# Mutating a minibinder against ribosomal protein bL17

The target is large ribosomal subunit protein bL17 from Thioalkalivibrio sulfidiphilus.

Target sequence: MRHRNSGRQLSRNSAHRKATLQNMTASLFRHEVIKTTLPKAKELRRVAEPLITLAKVDNVHKRRVAFARLRDKEMVGKLFQELGPRYQTRPGGYMRILKCGNRPGDNAPMAFVELVDRPELTEEAPAVESAKEE

Starting binder: DDEDEEGYVSPEYVRRVMRRQAEVALIEEAEKNPGFTRKNRRRAARRILEFADRLIEENRKGGEEEFEAEIQQAVAEQFEAYIRETLEEVREEQ

Nothing here is measured: every structure and every effect on binding is a computed prediction.

Trial 1. Q21M+E68D changes a helix 1 glutamine resting on target F112 and a loop glutamate with no lasting target contact. The pair is predicted to be neutral, so the starting design remains the running best. The binder shifts, but M21 still lies against F112, suggesting that either side chain can cover this ring.

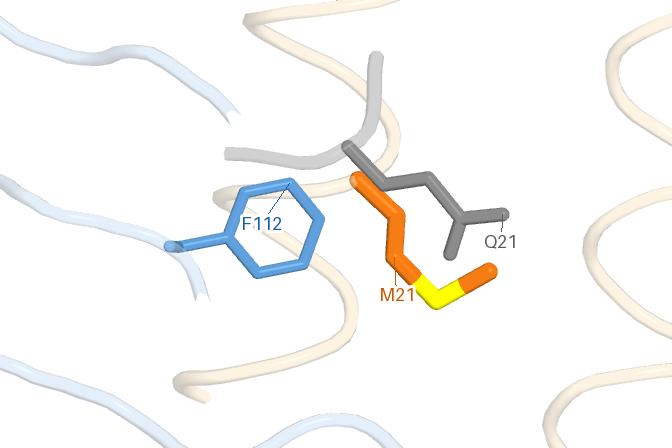
Q21M beside target F112, with the old side chain gray, the new one orange and the target blue. Here and below, any dashes link polar atoms that lie close in one sampled model; the text follows the consensus of the predictions, so the two can differ.

Trial 2. V17M lengthens a helix 1 valine nestled against target C100 and F112. Computed binding goes down, and valine stays. Methionine reaches the same partners, but the binder moves, so this spot probably suits a compact side chain.

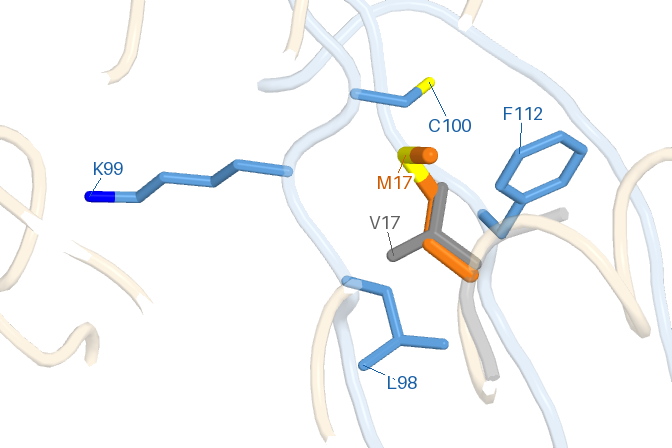
V17M with target L98, K99, C100 and F112.

Trial 3. V24Y puts an aromatic ring on helix 1, where valine touches target V33, I34 and F112. The calculation is indifferent, and the mutation is dropped. Tyrosine trades V33 for target K35 as the binder resettles, so the bulk seems tolerated without adding anything.

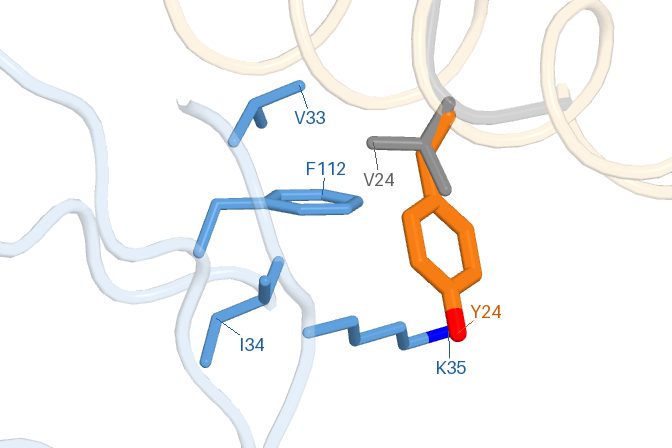
V24Y near target V33, I34, K35 and F112, with the old binder overlaid on the new pose.

Trial 4. K39R+A76E alters helices 2 and 3 at positions that make no steady target contact. The pair is slightly favored by the calculation and enters the running best. R39 stays unengaged, while in the adjusted pose E76 touches target C100 and hydrogen-bonds to the backbone of G101. This hold on a target loop plausibly explains the gain, although neither mutation is tested alone.

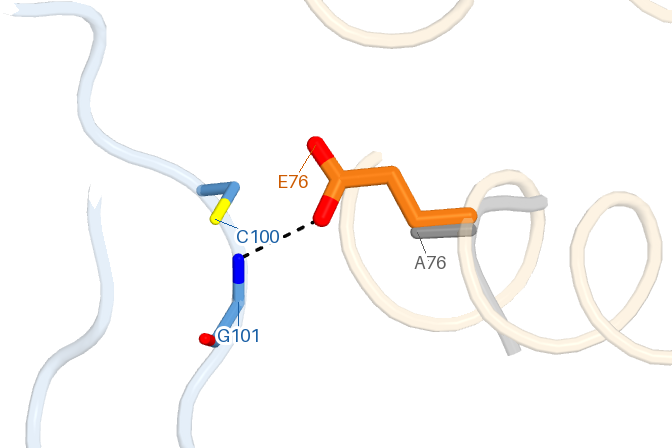
A76E with target C100 and G101.

Trial 5. D4Y+Y13K+R19K changes the binder's opening loop and helix 1. D4 forms a salt bridge with target K99, Y13 lies on target L98 and hydrogen-bonds to the K99 backbone, and R19 grazes target T122. The set is predicted to be deleterious and is discarded. Y4 hydrogen-bonds to K99, K13 retains only the L98 contact, and K19 brushes target E120. Losing the salt bridge or the tyrosine's backbone bond could be responsible.

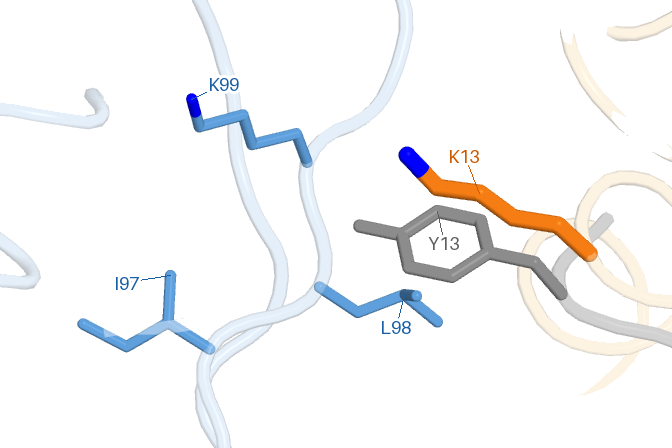
Y13K with target I97, L98 and K99.

Trial 6. In R16K+G35K+R41A, helix 1's R16 sits near the likewise positive target R96, loop residue G35 has no stable partner, and helix 2's R41 skims target V128, E129 and K132. Computed binding goes up, and all three are carried forward. In the altered pose, K16 lightly touches target L98, K35 stays free, and A41 rests on V128. Reduced repulsion from R96 may help, but the contributions cannot be separated.

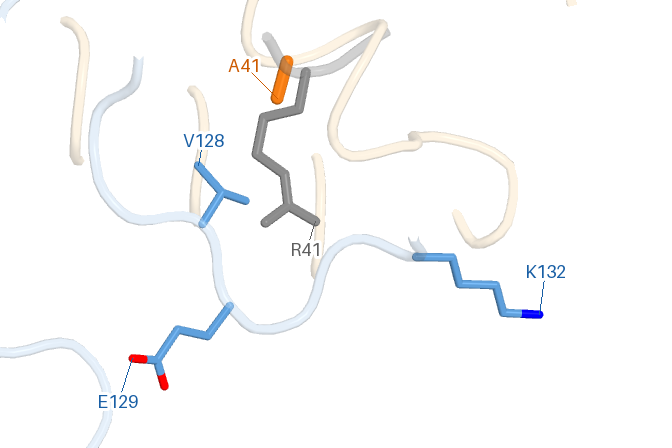
R41A with target V128, E129 and K132.

Trial 7. A41V+E50R changes helix 2, where A41 touches target V128 and E50 has no regular partner. The predicted effect is neutral, leaving the running best unchanged. V41 extends its contact to target P126, and R50 forms a salt bridge with target E123. Extra contacts along the target's C-terminal tail apparently do not guarantee a gain.

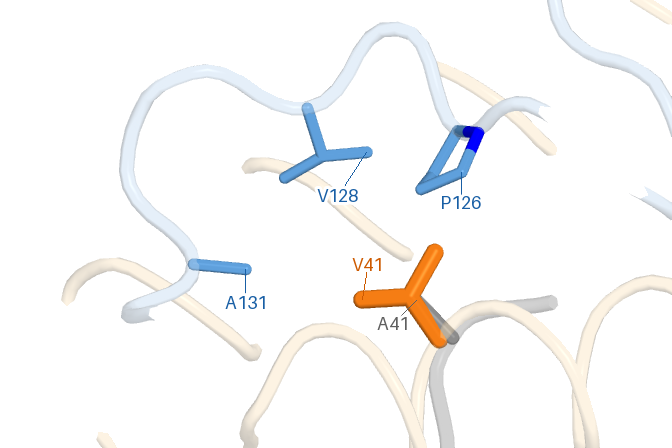
A41V with target P126, V128 and A131.

Trial 8. Y13V+T37W replaces the tyrosine that engages target L98 and the K99 backbone, along with a loop threonine touching target E134. The calculation strongly disfavors the pair, and neither is kept. Both new residues lack steady contacts, and the displaced helix 1 loses contacts with target C100 and V33. Valine has neither tyrosine's reach nor its hydroxyl. Together with trial 5, this suggests that Y13 is an anchor, though both trials include other mutations.

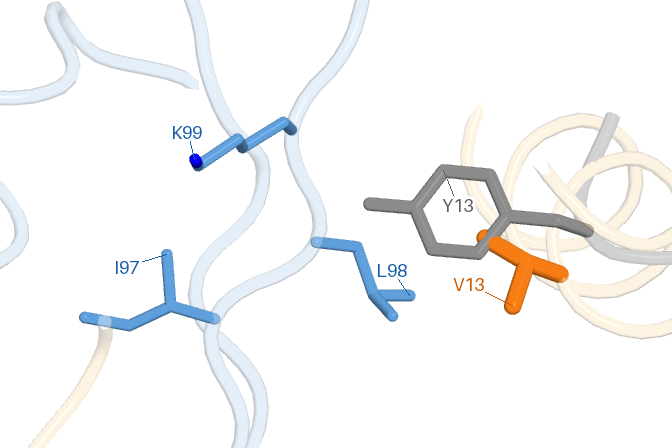
Y13V with target I97, L98 and K99.

Trial 9. R20I replaces a helix 1 arginine that lies across target V33, L98 and F112 and forms a salt bridge with E114, close to the target's positive R96 and R118. Computed binding falls, so arginine stays. Isoleucine preserves the hydrophobic contacts and touches E114 but cannot pair with its charge. The salt bridge appears to outweigh the nearby repulsion.

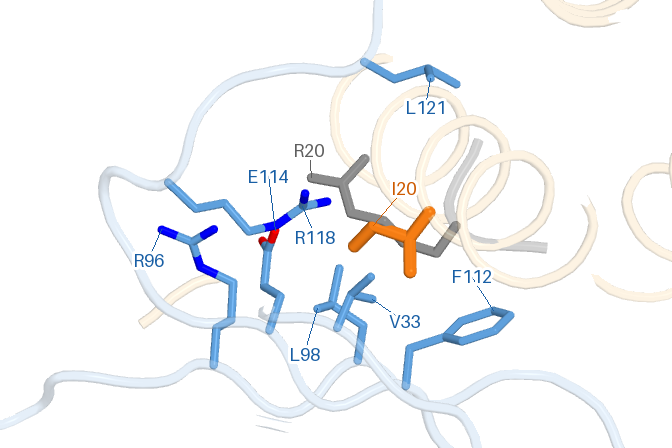
R20I among target V33, R96, L98, F112, E114 and R118.

Trial 10. A41V+I71E revisits the alanine on target V128 and changes a helix 3 isoleucine with no persistent target contact. The combination is predicted to be beneficial and joins the running best. V41 touches target P126 and V128, as in trial 7, while E71 finds no partner. The contrast suggests that I71E helps or that E50R masks a benefit of valine, but the contacts do not settle which.

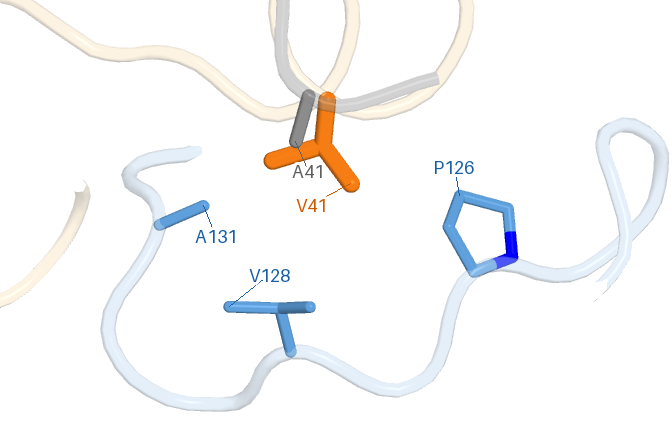
A41V beside target P126, V128 and A131.

Trial 11. A30L enlarges a helix 1 alanine that meets target S130 and A131. Computed binding rises slightly, and leucine is adopted. Binder L30 and V41 now both lean on target L121, while binder E23 approaches the like-charged target E120. A small hydrophobic cluster around L121 probably supplies the gain.

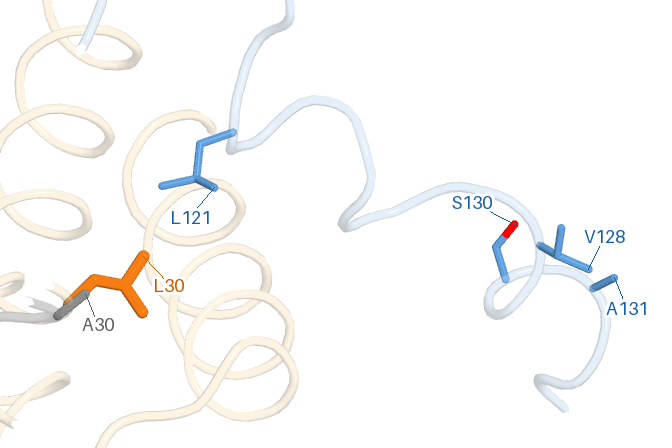
A30L with target L121, V128, S130 and A131.

Trial 12. V41F+L49N+Q73S spans helices 2 and 3. V41 touches target L121, L49 touches target T122, and Q73 lies along target G101 and N102, hydrogen-bonding to the latter's backbone. The calculation disfavors the set, which is dropped. The binder moves and F41 spreads over target L121, E124, A125 and P126, but N49 and S73 hardly reach their partners. Those weakened contacts may outweigh whatever the ring adds.

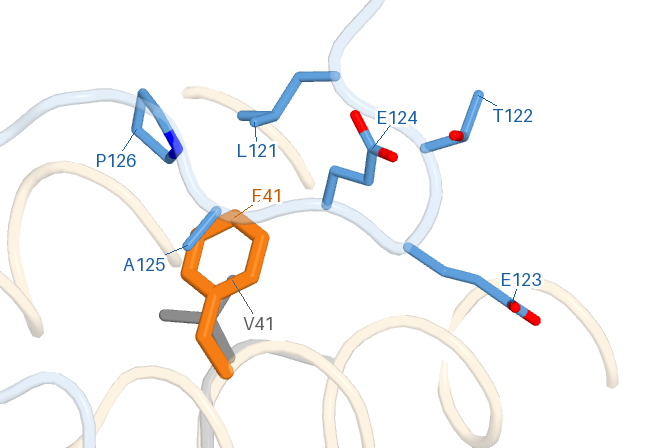
V41F along target L121 to P126, with the old binder overlaid on the new pose.

Trial 13. V41R restores the original arginine in place of the valine on target L121. Computed binding is essentially unchanged, and valine is retained. Arginine keeps the L121 contact and adds a salt bridge to target E124, perhaps too exposed to water to be worth much. This cautions against crediting trial 6 to the removal of R41.

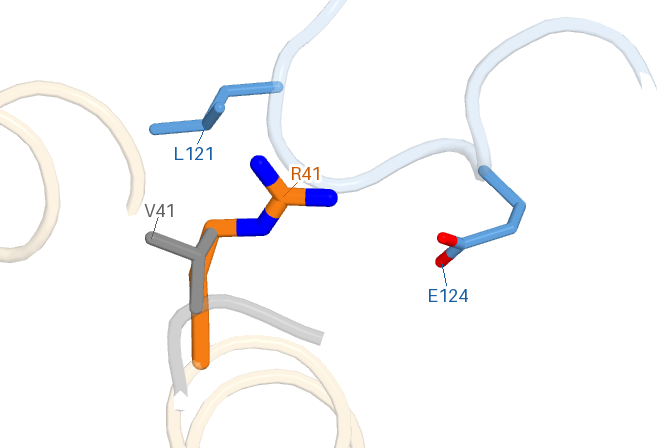
V41R with target L121 and E124.

Trial 14. I27M+V41Y changes the helix 1 isoleucine against target H31 and the valine against target L121. The pair is predicted to be strongly deleterious and is rejected. M27 moves to target P126, Y41 lies along target E123 to P126, and binder V17 and R20 lose their respective contacts with target C100 and L98. The new tail contacts seem to come at the expense of helix 1's seating, though either mutation could be the cause.

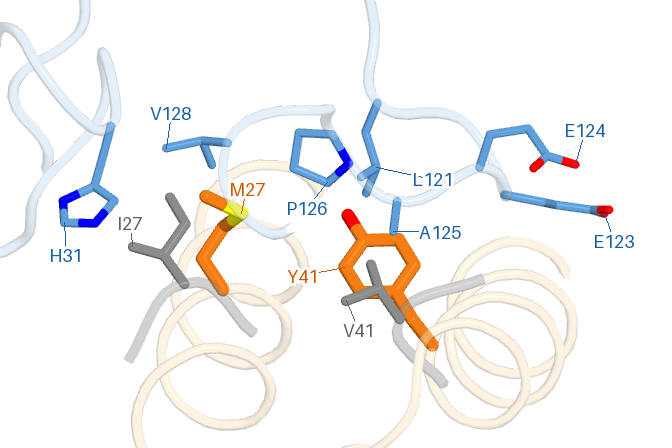
I27M+V41Y with target H31, L121, E123 to P126 and V128.

Trial 15. D2E lengthens an acidic residue in the opening loop that has no steady target contact. The change is predicted to be neutral and is not kept. E2 is equally unengaged, as might be expected of a conservative swap near a chain end.

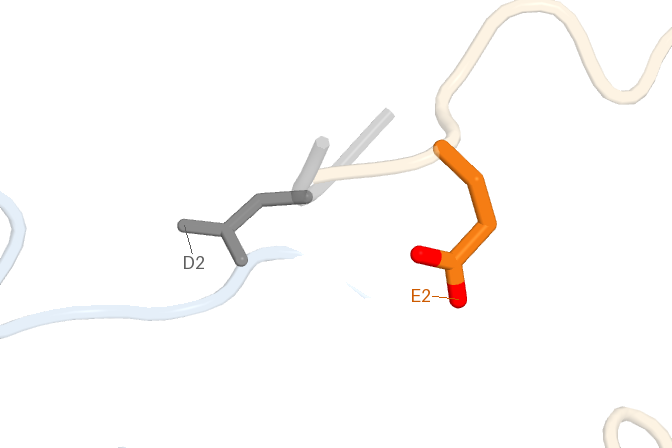
D2E, with the old binder overlaid on the new pose and no target residue near enough to draw.

Trial 16. M18L+E64M alters a helix 1 methionine and a loop glutamate, neither in regular contact with the target. Computed binding holds level, and the running best stands. The replacements also stay out of the interface, which probably explains the lack of effect.

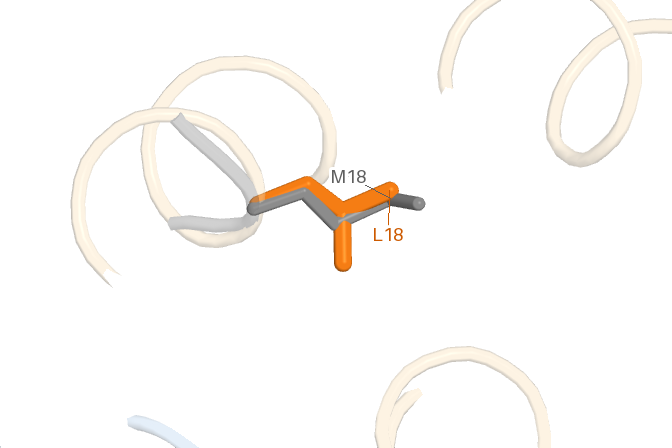
M18L, with no target residue near enough to draw.

Trial 17. D2W places a large aromatic side chain at the unengaged loop aspartate. It is neither favored nor disfavored by the calculation, so aspartate remains. W2 does reach target K42, but a contact from a presumably mobile chain end seems to count for little.

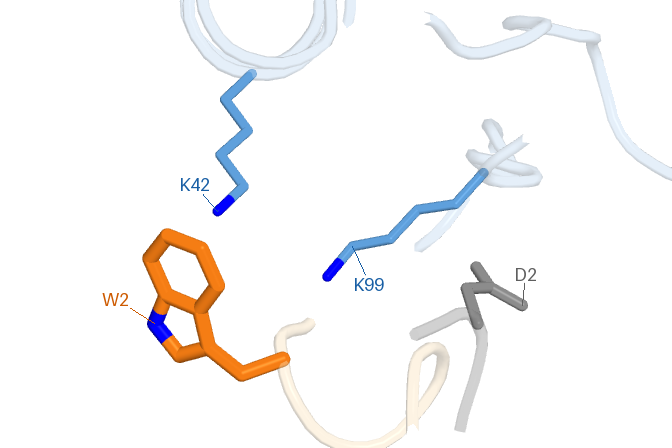
D2W near target K42 and K99, with the old binder overlaid on the new pose.

The overall best is the design from trial 11, which carries R16K+A30L+G35K+K39R+R41V+I71E+A76E. The calculation favors it by a large margin over the start, and its interface is predicted with confidence.

Final binder: DDEDEEGYVSPEYVRKVMRRQAEVALIEELEKNPKFTRRNVRRAARRILEFADRLIEENRKGGEEEFEAEEQQAVEEQFEAYIRETLEEVREEQ

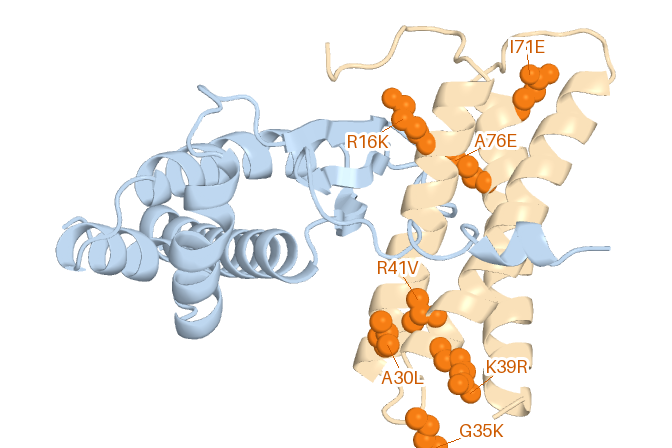
The final complex, with the target pale blue, the binder pale orange and side chains that differ from the start as orange spheres.

The predictions favor a binder that lays helix 1 across the target's strand residues V33, I34, L98 and F112. On the binder, they prefer a compact valine at 17 and an arginine at 20 that combines hydrophobic contact with a salt bridge to target E114. Less certainly, they prefer a tyrosine at 13 to reach the target's K99 backbone and an isoleucine at 27 against target H31. Positions 21 and 24 tolerate the methionine and tyrosine tried there. Binder E23 and E31 make polar contacts with target R118 and H31, respectively, but go untested.

Around this core, the favored designs use binder Q72, Q73 and E76 to hydrogen-bond to the target backbone between K99 and N102. They also place aliphatic side chains at 30, 41 and 49 against target L121 and T122, although arginine does about as well at 41. The predictions argue against lengthening V17 or making R20 hydrophobic. On the evidence of combined mutations only, they also discourage replacing Y13, shortening Q73 or putting an aromatic ring at 41.